The target is an SCP domain-containing protein from Roseicyclus, possibly a single domain of it, and the starting design is a helical minibinder of 87 residues. All structures and outcomes here are computed predictions, not laboratory measurements.

Target sequence: MTPRILALVLMSILAACAPRAGTERISAGGTVDLASAGTQLSFQRAGGGIIRPLLHSPELQAAAEVQAADLGDANRRGQIGASGTALADRLQRAGYSACASVENVANGTSDIRSTIGQWMTNPQQRANILNPEVTQFGFAGSGETWVLVLARPC

Starting design: SRKRRRLIEIYKRKLREAKDRLAALSARLGRNDQDEKDRLLGKLMEKMRAAREEYAARPDDNDEEDEAEFEAAVEELIEEMEAEYAA

In silico complex, binder last:
Amino acid sequence: MTPRILALVLMSILAACAPRAGTERISAGGTVDLASAGTQLSFQRAGGGIIRPLLHSPELQAAAEVQAADLGDANRRGQIGASGTALADRLQRAGYSACASVENVANGTSDIRSTIGQWMTNPQQRANILNPEVTQFGFAGSGETWVLVLARPC
Amino acid sequence: SRKRRRLIEIYKRKLREAKDRLAALSARLGRNDQDEKDRLLGKLMEKMRAAREEYAARPDDNDEEDEAEFEAAVEELIEEMEAEYAA
């Protein structure tokens, strides 16, 4: 085989066998299957007519992880209803310049599917997920505390 | 455009159908592998979006044919997903 043909075959094989960057991640606040989260969020959005997929953002992930850790720690100390830190401040520290941003928080849910399901039953939380101006997400958990950050970069 | 709106409606309907068919297939096979189903549904959604963009970009002089061909193309993608899952 010529070197060019072999390179094309190897590239195709590697692409077919390589895990995608957004398929699975370990977050600082716990384990979140980011490929599953992205698919479930995008599926809900498609039902609302928004077929552009949400893409995972490492910067939004960092912002979500800080909040999940802070709120999870507060919950373990019995400080239910703590607010954490402002989303805009966490985005700035993560180096994310947002032209649109929203955040959902859940407490007392045990997995990604039940957490997204709970948010979809609440009008404001559903509106955040269905917001047509956001294109990227970060999703973190700490204990039974879950944080979803949704944004569009400037 | 009227074609773009119709292609989006086809996309939504077929995506719901695909999820239901995958769940039914999973149940028939006695499988409980939600992560794999989510992975395959995500792959399907990427392919369906690409197909919709292709058909939406065609000249607007054969809209009904483009819409029917898009739906047929999506049906083939769903069948491919089902075959991959069952393999």

The binder lays two helices against the target. From helix 1, Tyr11 touches target Ile51, Lys12 meets target Gly49, and Leu15, Arg16 and Lys19 gather around target Phe43. From helix 2, Gln34, Asp35 and Asp38 face a polar patch formed by the target's Asp33, Ser36 and Arg113. Further along, binder Leu41 and Met45 cover the target helix bearing Phe43, while binder Arg49 and Arg52 reach the loop bearing Ile51 and Pro53.

Each mutant is compared with the template, the best design so far, which is initially the starting design. All substitutions are in the binder.

Problem: What does methionine in place of Arg16 do?

Solution: The mutant ranks about the same, so the template stays. Both side chains rest on target Phe43, suggesting that this contact does not need arginine's charge.

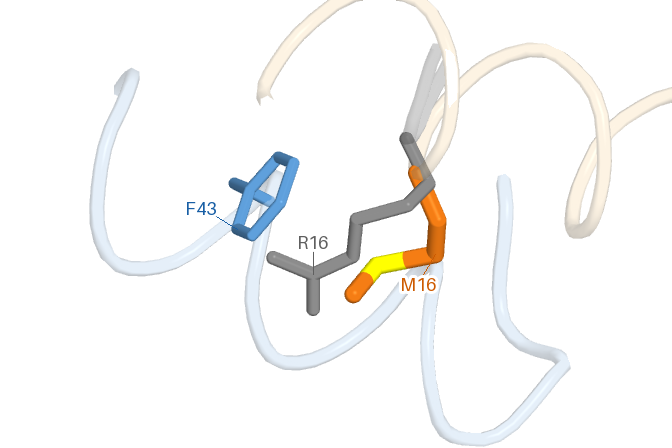
Methionine in place of Arg16 beside target Phe43, with the old side chain gray, the new one orange and the target blue. The close-ups each come from a single predicted structure, whose polar contacts are dashed; only those that persist from model to model count as bonds in the text.

Problem: How does tryptophan in place of Tyr11 fare?

Solution: It ranks far worse and is dropped. Tyrosine lies against target Ile51, whereas the mutant cannot be placed reliably on the target. The larger double ring may not fit beside the loop.

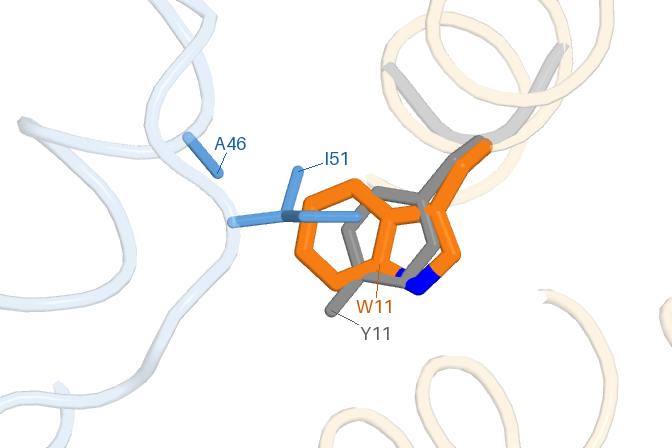
Tryptophan in place of Tyr11, overlaid on the template's pose, with target Ala46 and Ile51.

Problem: What about valine in place of Tyr11?

Solution: This substitution is expected to hurt, and tyrosine stays. The mutant's pose is uncertain, but valine may be too short to reach target Ile51. Tyrosine's size seems to suit the site better than either alternative.

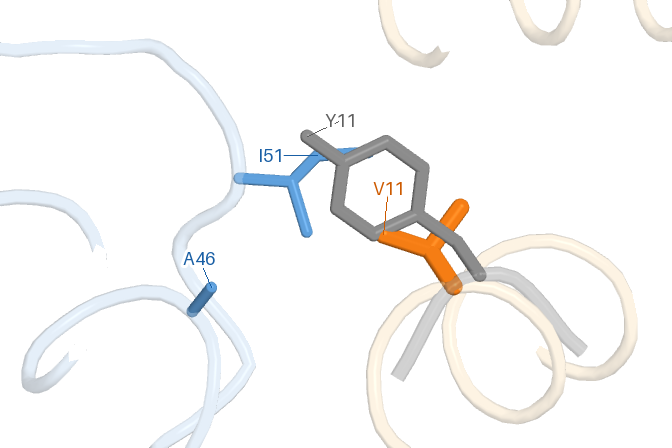
Valine in place of Tyr11, near target Ala46 and Ile51.

Problem: What follows from serine in place of Asp35?

Solution: The mutant ranks far better and becomes the template. Aspartate holds a negative charge close to target Asp33, while neutral serine forms a hydrogen bond with that residue. Exchanging repulsion for a favorable polar contact probably accounts for the gain.

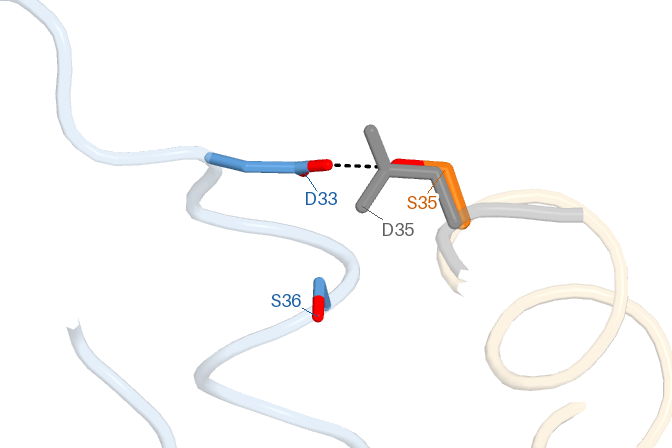
Serine in place of Asp35, with target Asp33 and Ser36.

Problem: How does isoleucine in place of Gln34 compare?

Solution: It ranks much lower, so glutamine remains. Gln34 leans on target Arg113, and the mutant has no dependable pose. A branched hydrocarbon may be a poorer neighbor for that charged group than a flexible amide.

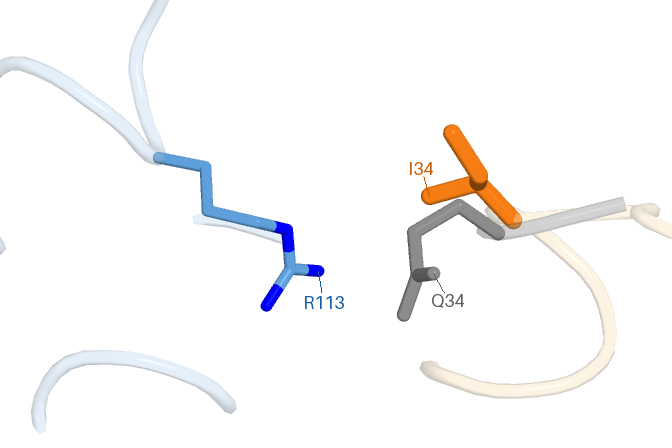
Isoleucine in place of Gln34, overlaid on the template's pose, beside target Arg113.

Problem: What happens with methionine in place of Asp38?

Solution: The modelled interaction gets much weaker, and the template is kept. Aspartate makes a hydrogen bond to target Ser36 and a salt bridge to target Arg113. Uncharged methionine is ill equipped for either role, which may be why the mutant's placement is uncertain.

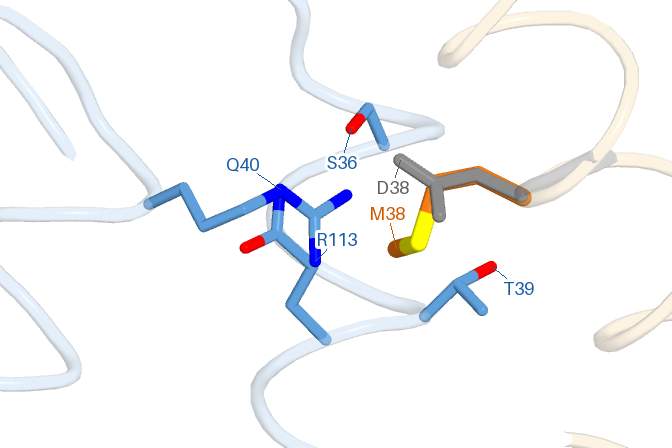
Methionine in place of Asp38, overlaid on the template's pose, with target Ser36, Thr39, Gln40 and Arg113.

Problem: Where does tyrosine in place of the binder's Arg52 rank?

Solution: It ranks higher, and Tyr52 joins Ser35 in the template. Old and new side chains both touch target Ile51. An aromatic ring plausibly offers that hydrophobic residue a broader, less mobile surface than arginine does.

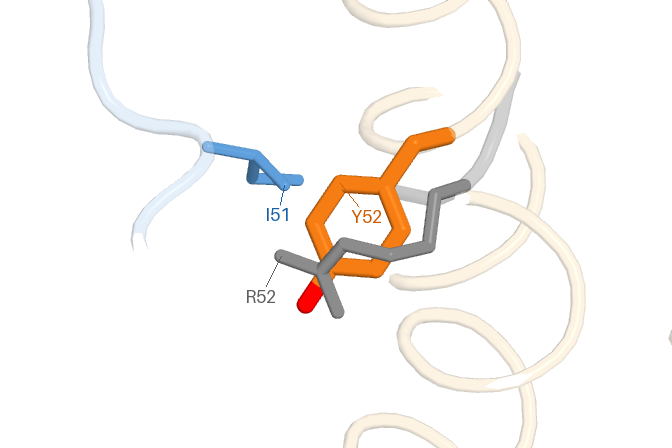
Tyrosine in place of binder Arg52, next to target Ile51.

Problem: What is the effect of leucine in place of Met45?

Solution: The mutant ranks far worse and is set aside. Methionine spans target Ser42 and Phe43, but leucine reaches only Ser42, and binder Leu41 also loses touch with Phe43. The shorter, branched side chain appears to disturb the fit around this ring, despite being similarly hydrophobic.

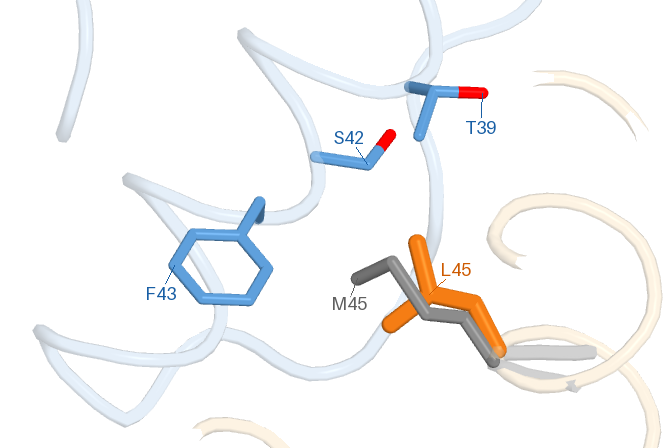
Leucine in place of Met45, with the old binder overlaid on the new pose, near target Thr39, Ser42 and Phe43.

Problem: How does the design respond to isoleucine in place of Lys19?

Solution: It ranks much lower, and lysine is retained. Either residue contacts target Phe43, and in the mutant binder Lys12 also picks up target Gly47. These contacts do not explain the drop.

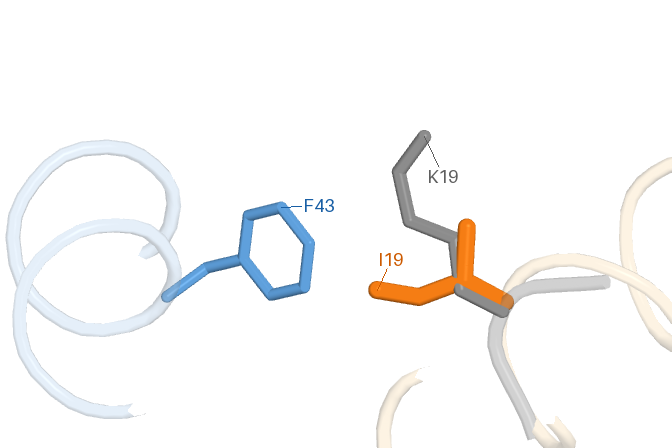
Isoleucine in place of Lys19, beside target Phe43.

Problem: What comes of tyrosine in place of Leu15?

Solution: The substitution is expected to hurt greatly and is not kept. Leucine sits against target Phe43, while no trustworthy pose emerges with tyrosine. Its longer ring and polar tip may crowd the middle of the interface.

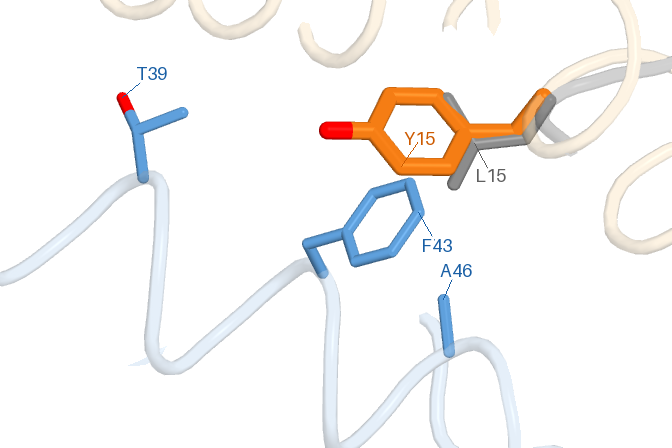
Tyrosine in place of Leu15, overlaid on the template's pose, with target Thr39, Phe43 and Ala46.

Problem: How does glutamine in place of Met45 perform?

Solution: The modelled interaction becomes far weaker, so methionine stays. Glutamine still touches target Ser42 and adds hydrogen bonds to the backbone of target Thr39 and Phe43, but gives up the packing against Phe43. Binder Lys19 also comes near the like-charged target Arg113. Since leucine loses the same packing, nonpolar contact with Phe43 seems to matter more here than added hydrogen bonds.

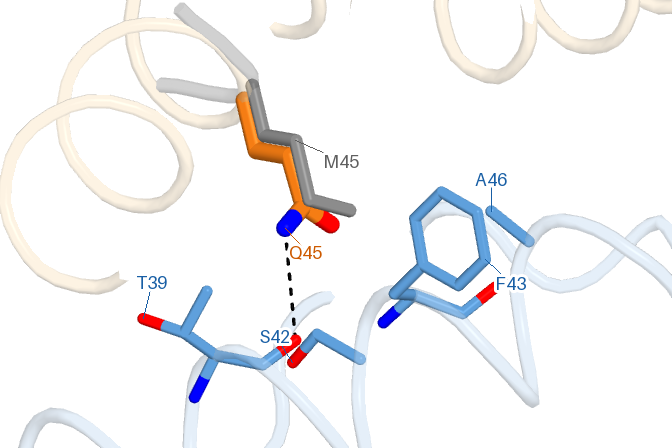
Glutamine in place of Met45, with target Thr39, Ser42, Phe43 and Ala46.

Problem: What does lysine in place of Arg49 do?

Solution: The ranking is essentially unchanged, and the template stands. Lysine keeps arginine's contacts with target Ile51 and Pro53 and adds target Arg52. Elsewhere, binder Lys12 meets target Gly47 and binder Lys19 approaches the positive target Arg113. One flexible, positive side chain apparently serves about as well as the other.

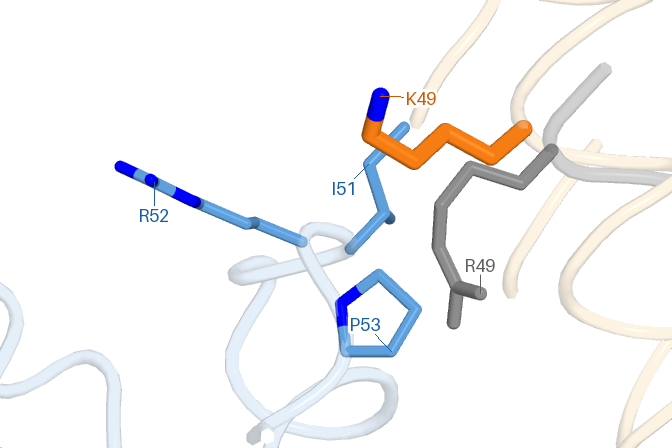
Lysine in place of Arg49, with target Ile51, Arg52 and Pro53.

Problem: And tyrosine in place of Arg49?

Solution: The modelled interaction gets stronger, and Tyr49 enters the template. Tyrosine covers target Arg52 as well as Ile51 and Pro53, while binder Lys12 gains contact with target Gly47 and binder Arg16 regains target Phe43. Lysine reaches the same loop residues without benefit, so the advantage may lie in a flat, uncharged ring lying along the loop.

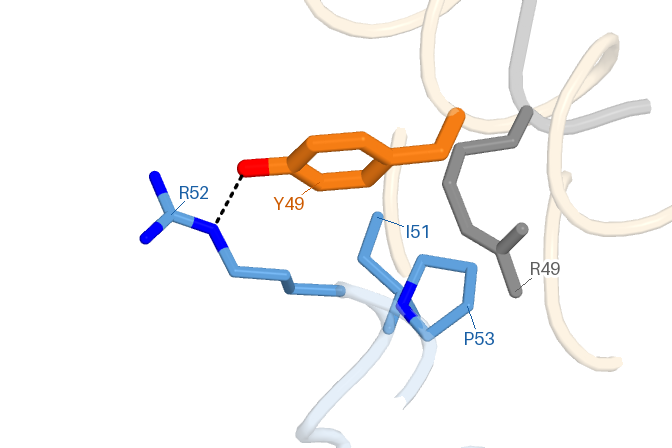
Tyrosine in place of Arg49, with target Ile51, Arg52 and Pro53.

Problem: How does glutamine in place of Arg16 fare?

Solution: It ranks roughly level with the template and is not adopted. Arginine rests on target Phe43, whereas glutamine only grazes it, which suggests that this contact contributes little.

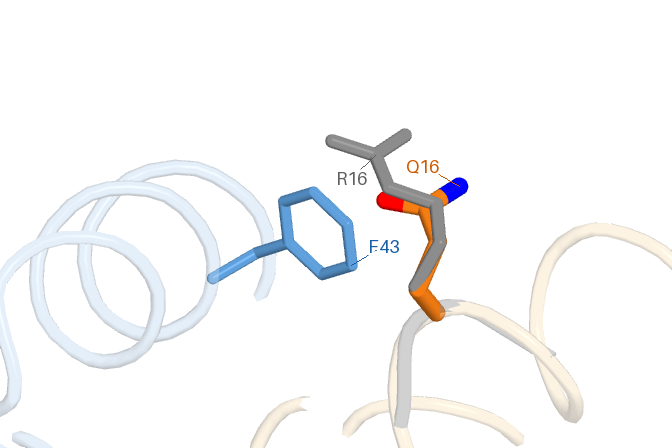
Glutamine in place of Arg16, near target Phe43.

Problem: What happens with phenylalanine in place of Arg16?

Solution: It is expected neither to help nor to hurt appreciably, so arginine stays. The ring keeps the contact with target Phe43 and extends to target Gly47. Together with methionine and glutamine, this points to a tolerant position.

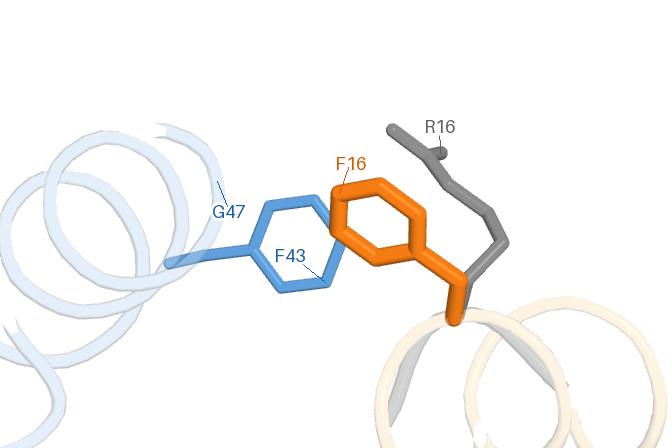
Phenylalanine in place of Arg16, with target Phe43 and Gly47.

The best design overall carries serine in place of Asp35 and tyrosine in place of both Arg49 and Arg52. It ranks far better than the start, and its interface is predicted with confidence.

Final design: SRKRRRLIEIYKRKLREAKDRLAALSARLGRNDQSEKDRLLGKLMEKMYAAYEEYAARPDDNDEEDEAEFEAAVEELIEEMEAEYAA

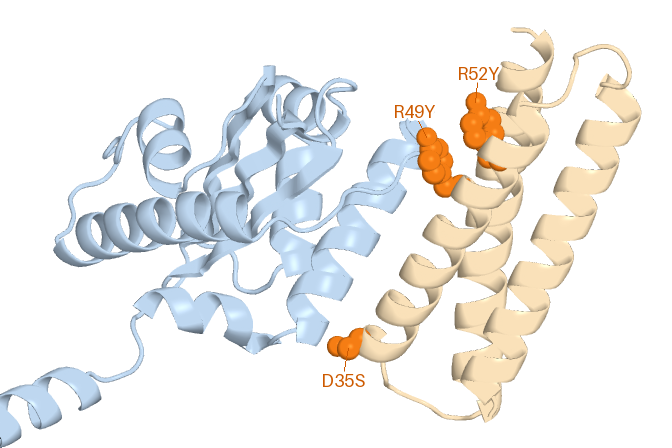
The final complex, with the target pale blue, the binder pale orange and the side chains that differ from the start as orange spheres.

For this target, the predictions favor a close nonpolar fit around its Phe43, supplied by binder Leu15, Leu41 and the long, unbranched Met45. Nearby, binder Lys19 is preferred to isoleucine for unclear reasons, while position 16 accepts varied chemistry. At the polar patch, they favor glutamine at binder position 34, a small neutral hydrogen bond donor at 35 facing target Asp33, and aspartate at 38 pairing with target Ser36 and Arg113. Along the target loop from Ile51 to Pro53, they favor tyrosine at binder positions 11, 49 and 52.

On the same predictions, the binder should avoid negative charge at 35, hydrophobic replacements at 34 and 38, a bulky ring at 15, a much larger or smaller side chain at 11, and anything at 45 that gives up packing against target Phe43.